Q: The target is a polymerase beta nucleotidyltransferase domain-containing protein from Lachnospiraceae, possibly just one domain of it: MRTMQLSELQLPERFAKKLRQDMTYLLSYKDIEIKQIILFGSCARGDCKVTSDLDILLITKESIQRQIRGDIASELEEELDQVRTDVVFYSEPIFEQSDSLFIKQVRKDGIIIYNQEGDGGEYHATK

The starting design is a 65-residue minibinder: GMSEEEKKKKRKKKFKKKLKIIKEELKQGKITHFEAYAAAKYYARELDLEVDDEEEFEELIKMLQ

Where do they meet?

A: The binder's second helix lies across a mixed surface. Its Ala38, Ala39, Tyr42 and Tyr43 cover a largely nonpolar patch that includes target Phe40, Val88, Leu101 and Phe102. Binder Arg45 faces target Asp53, Asp55 and Asp86, while binder Glu46 pairs with the target's own Arg45. The first helix and the loop after it meet target Asp99, Ser100 and Leu101.

The structures and binding outcomes here are all computational predictions, not measured in any experiment. Each variant is compared with the working design, the best so far, which at first is the starting sequence.

Q: Is R45N+E46Q likely to be harmful to binding?

A: Yes, it is predicted to be very harmful. Binder Arg45 forms salt bridges with the aspartate cluster, and Glu46 with target Arg45. Neutral amides cannot supply either charge, which may explain why the variant finds no reliable placement on the target.

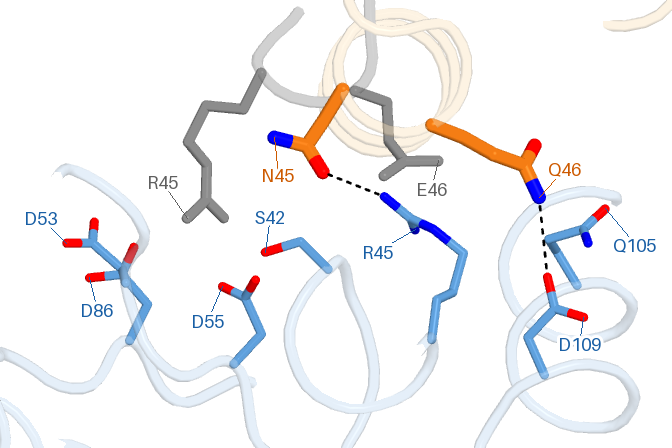
R45N+E46Q near target Arg45, Asp53, Asp55 and Asp86, with old side chains gray, new ones orange and target residues blue. In every panel, a dashed line is a polar contact in that particular model; the text goes by what most predictions agree on, which may be fewer bonds.

Q: Claim: the E35Y+A39V variant and the working design bind about equally. True or false?

A: False; the variant is predicted to bind far worse. Binder Glu35 hydrogen-bonds to and rests against target Tyr90, and Ala39 sits against Phe102. Both replacements add bulk and might crowd these spots, but the variant's position is too uncertain to tell.

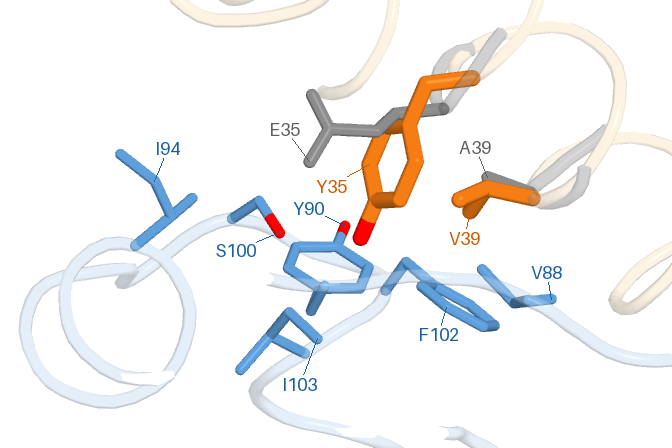
E35Y+A39V laid onto the earlier design's pose, near target Val88, Tyr90 and Phe102.

Q: Should I31V+A39V be avoided?

A: Yes, predicted binding drops sharply. Binder residue 31 only grazes the target either way, and Val39 still meets Phe102. Elsewhere, binder Phe34 gains contact with target Arg69 and Phe89, but Lys18 and Tyr43 stop packing against Leu101, and Tyr42 loses its hydrogen bond to target Arg45. Branched valine may shift the helix, though A39V never appears alone.

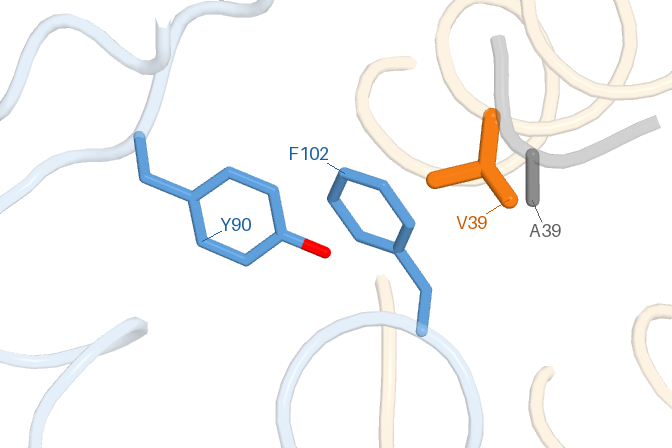
A39V beside target Tyr90 and Phe102.

Q: Would K18E+K30L make a stronger or a weaker candidate?

A: Much weaker, the models suggest, with no dependable binding arrangement. Binder Lys18 leans on target Leu101, and Lys30 forms a salt bridge with Asp99. Leucine cannot keep that bridge, and glutamate reverses the charge at position 18. Either could contribute.

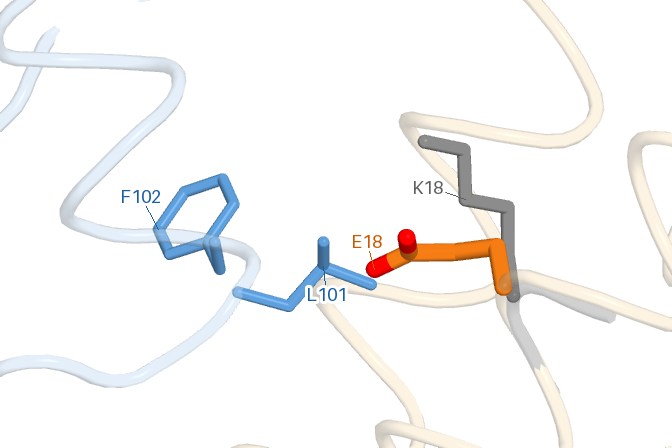
K18E laid onto the earlier design's pose, near target Leu101 and Phe102.

Q: With I21V+K41T, is binding tightened or loosened?

A: Seemingly neither, in the prediction. The smaller Val21 still reaches target Leu101. Thr41 gives up lysine's salt bridge to Asp86, while binder Arg45 packs against that aspartate, so the Lys41 bridge looks dispensable. With no gain, the starting sequence remains the working design.

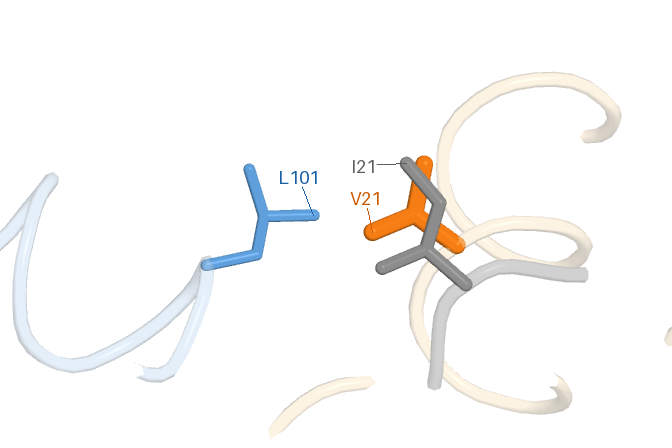
I21V beside target Leu101.

Q: Which direction does binding move with E25R+K41L?

A: Steeply downward in the prediction, and no convincing complex forms. Binder Glu25 lies against target Ser100 and accepts a hydrogen bond from the Leu101 backbone, a role arginine's side chain cannot fill. Leu41 cannot bridge to Asp86, but the previous variant tolerates that loss, so suspicion leans toward E25R.

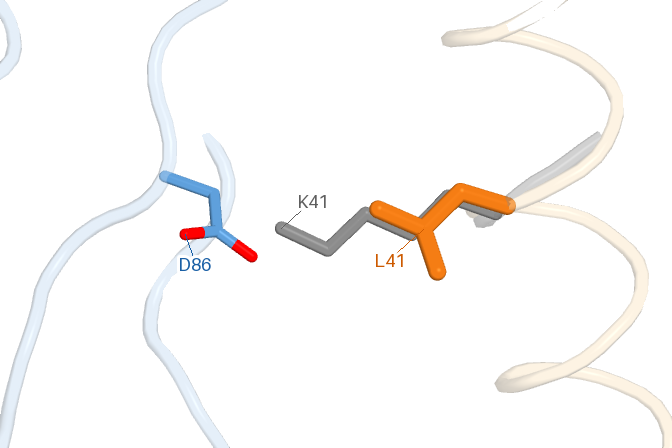
K41L laid onto the earlier design's pose, beside target Asp86.

Q: Is E35A+R45Q likely to be harmful?

A: Yes, binding is expected to suffer badly. Alanine cannot make binder Glu35's hydrogen bond to target Tyr90, and glutamine offers no positive charge to Asp53, Asp55 and Asp86. The models give no trustworthy placement, as with the earlier variant that neutralizes position 45.

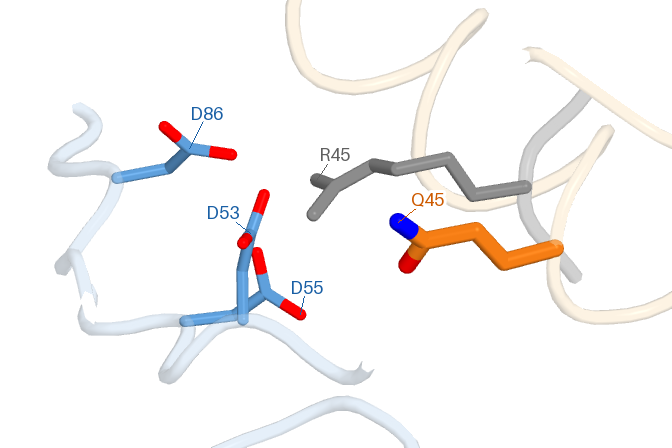
R45Q facing target Asp53, Asp55 and Asp86.

Q: Claim: the K18L+E46W variant binds about as well as the working design. True or false?

A: False; its predicted binding is far worse. Binder Leu18 only brushes target Leu101, where lysine packs against it. Trp46 lies against target Arg45 and Gln105 but forfeits glutamate's salt bridge. A large ring seems a poor trade for a complementary charge, although position 18 may share the blame.

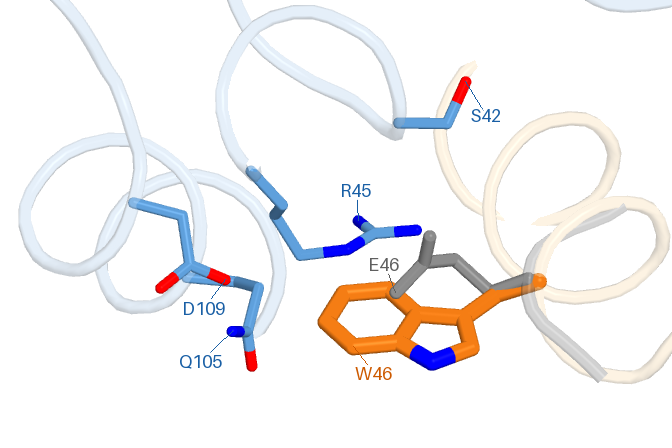
E46W near target Ser42, Arg45 and Gln105.

Q: Should E35Q+Y43F be avoided?

A: Not necessarily; it is predicted to be neutral. Binder Gln35 stays against target Tyr90 without the hydrogen bond. Phe43 lacks the hydroxyl that bonds to the Leu101 backbone, but its ring meets Leu101, Phe102 and Gln105. Broader packing may offset the lost bonds. Neither mutation is carried forward.

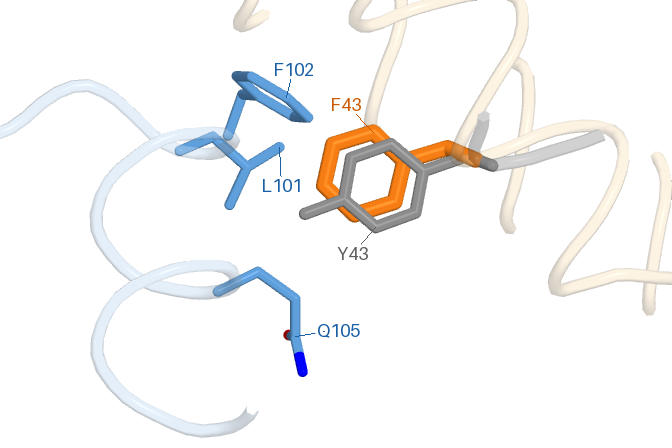
Y43F among target Leu101, Phe102 and Gln105.

Q: Would I31G+R45S make a stronger or a weaker candidate?

A: Far weaker, by prediction, and it has no well-defined place on the target. Binder Ile31 hardly touches Ser100, though glycine could loosen the binder's loop. Serine is short and uncharged, so the salt bridges from position 45 to the aspartates are again impossible, a plausible main cause.

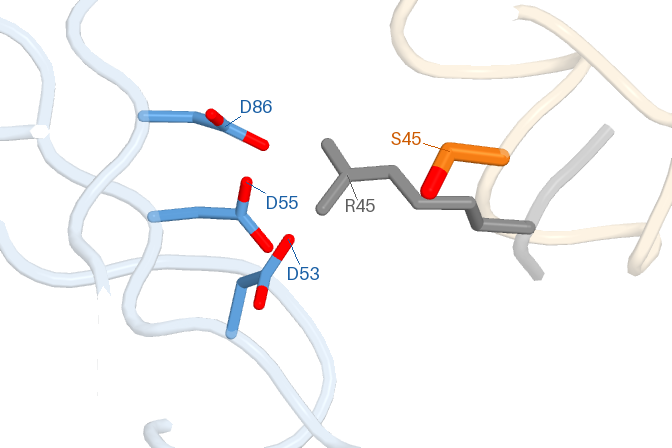
R45S facing target Asp53, Asp55 and Asp86.

Q: With E35H+R45K, is binding tightened or loosened?

A: Tightened, by the look of the models. Binder Lys45 keeps the salt bridges to Asp53, Asp55 and Asp86, suggesting that this spot needs positive charge more than arginine itself. His35 still rests on target Tyr90, but its hydrogen bond goes to the Phe89 backbone. Binder Phe34 also gains contact with Arg69, and Tyr43 with Phe102. The credit cannot be divided, and both mutations enter the working design.

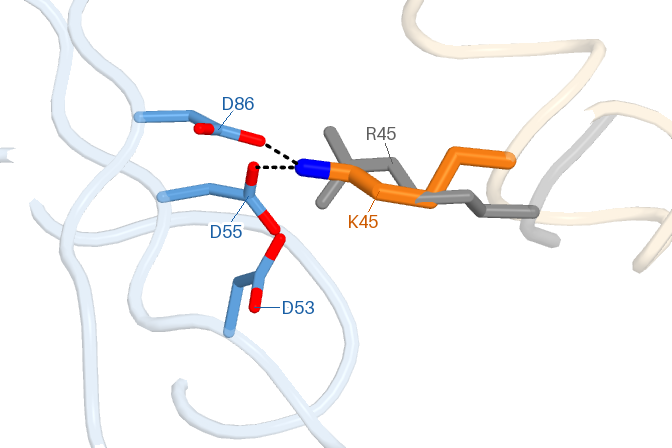
R45K facing target Asp53, Asp55 and Asp86.

Q: Which direction does binding move with F34E+Y42F?

A: Upward, the prediction says. Binder Phe34 packs against target Arg69 and Phe89, whereas Glu34 forms a salt bridge with Arg69. Phe42 keeps tyrosine's contacts with Phe40, Gly41, Asp55 and Phe102, so the hydroxyl appears unnecessary. Binder Tyr43 loses its contact with Phe102. The new charge pair is an appealing explanation, but either mutation may help. Both join the working design.

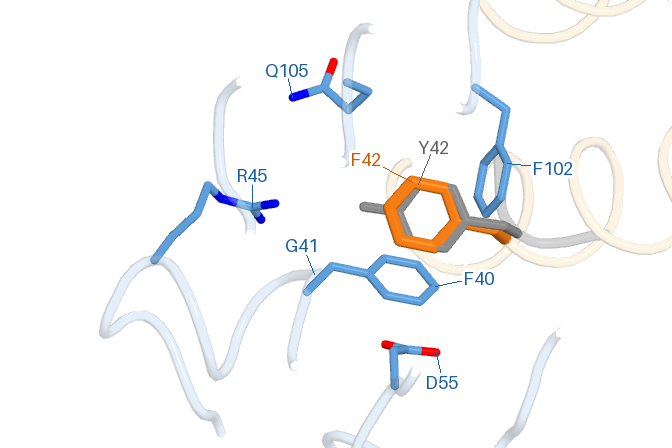
Y42F among target Phe40, Gly41, Asp55 and Phe102.

Q: Is E25R+E34A likely to be harmful?

A: Yes, likely severely, with no reliable complex predicted. Alanine removes binder Glu34's salt bridge to target Arg69, and arginine again displaces the Glu25 that bonds to the Leu101 backbone. These anchors sit on different helices, and losing both may leave too little to orient the binder.

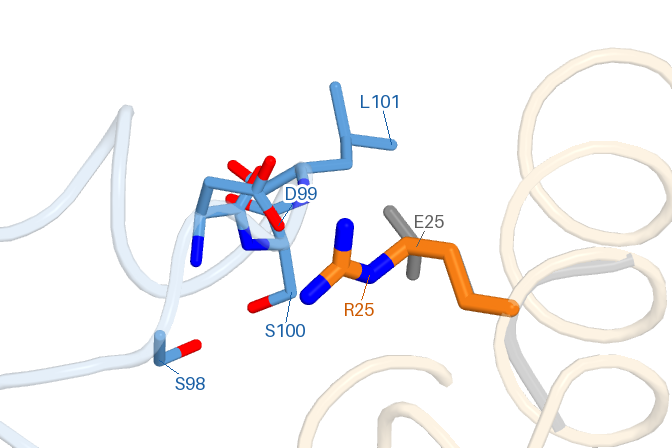
E25R laid onto the earlier design's pose, near target Asp99, Ser100 and Leu101.

Q: Claim: the K30D+E46I variant and the working design bind about equally. True or false?

A: False; the variant is expected to bind worse. Binder Lys30 pairs with target Asp99, while Asp30, now carrying the same charge as that partner, makes no lasting contact. Ile46 merely grazes target Arg45, where glutamate forms a salt bridge. Binder Phe42 gains contact with Gln105, apparently too little to compensate.

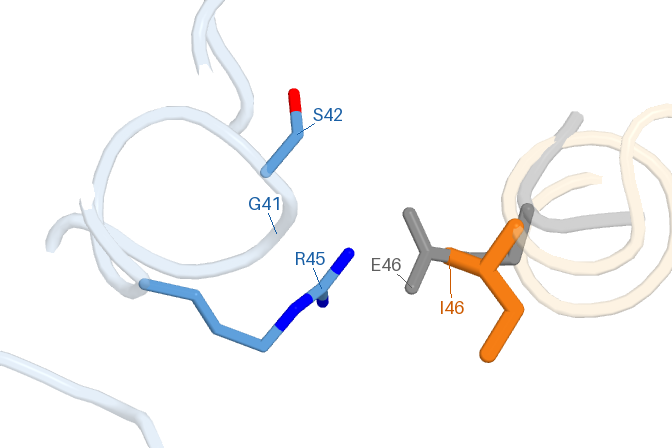
E46I near target Gly41, Ser42 and Arg45.

Q: Should E25M+Y43K be avoided?

A: Yes, modelled binding falls steeply and the binder's placement becomes uncertain. Binder Glu25 and Tyr43 both hydrogen-bond to the backbone of target Leu101. Methionine is a poor acceptor, and lysine puts a flexible, charged chain where a ring covers the leucine. Together they probably undo the hold on this part of the target.

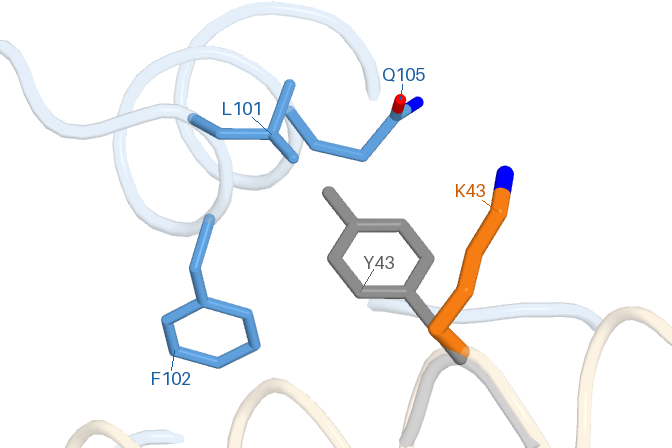
Y43K laid onto the earlier design's pose, near target Leu101, Phe102 and Gln105.

Q: Would M2L+Y43F make a stronger or a weaker candidate?

A: Neither; it seems equivalent in the models. Binder residue 2 makes no steady contact in either form, so this mostly tests Y43F. Phenylalanine again trades the backbone hydrogen bond for packing across target Leu101, Phe102 and Gln105, suggesting that the ring matters more than the hydroxyl. The working design is unchanged.

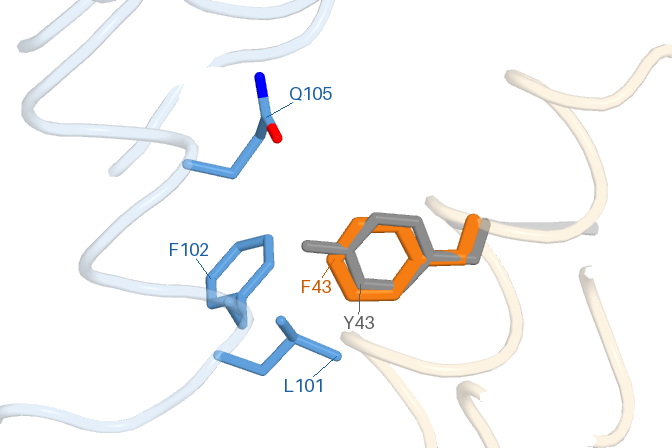
Y43F beside target Leu101, Phe102 and Gln105.

Q: With K18W+F42Y, is binding tightened or loosened?

A: Loosened, by the look of the prediction. Binder Lys18 only skims target Leu101 by now, and Trp18 has no steady contact. Tyr42 keeps the ring's packing and adds a hydrogen bond to target Arg45, but binder Tyr43 loses its bond to the Leu101 backbone. The result fits a preference for Phe42, though tryptophan could be responsible, and the contacts do not settle it.

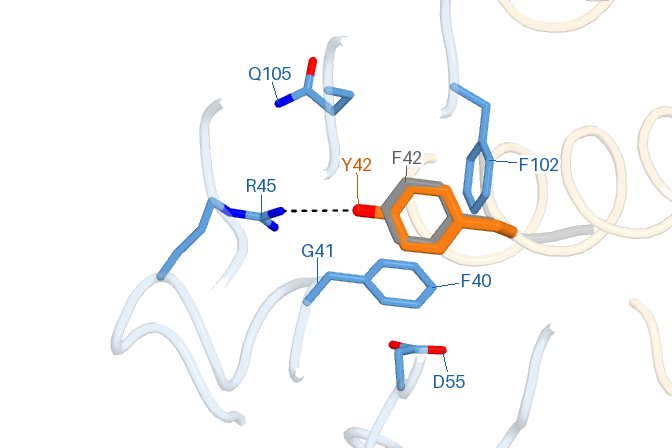
F42Y among target Phe40, Gly41, Arg45, Asp55 and Phe102.

Q: Which design is best overall?

A: The one carrying F34E+E35H+Y42F+R45K. It is predicted to bind far better than the start, with a confidently modelled interface. Its sequence is: GMSEEEKKKKRKKKFKKKLKIIKEELKQGKITHEHAYAAAKFYAKELDLEVDDEEEFEELIKMLQ

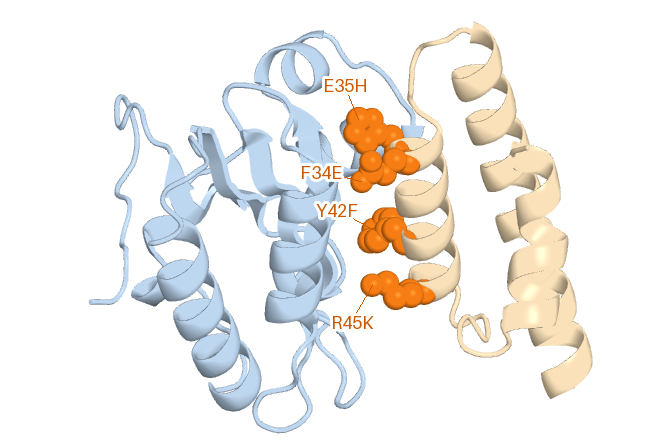
The final complex, with the target pale blue, the binder pale orange and side chains that differ from the start as orange spheres.

Q: What does this target want from a binder?

A: The predictions favor a nonpolar core surrounded by matched charges, though paired mutations make each position's role an inference. The core has phenylalanine at binder position 42, against target Phe40 and Phe102, and tyrosine or phenylalanine at 43, against Leu101. Small alanines at 38 and 39 meet Val88 and Phe102, and isoleucine or valine at 21 adds cover on Leu101.

Around it, the models favor a positive side chain at binder 45 for the aspartate cluster, lysine in the best design. They also favor Glu34 for target Arg69, Glu46 for target Arg45 and Lys30 for Asp99. Binder Glu25 and His35 supply hydrogen bonds to the backbone at Leu101 and Phe89. Lys41 looks less important, and ends up near the like-charged target Arg84.

The predictions argue against neutralizing binder position 45, replacing Glu25, discarding the charges at 30, 34 or 46, putting valine at 39, or swapping the ring at 43 for lysine.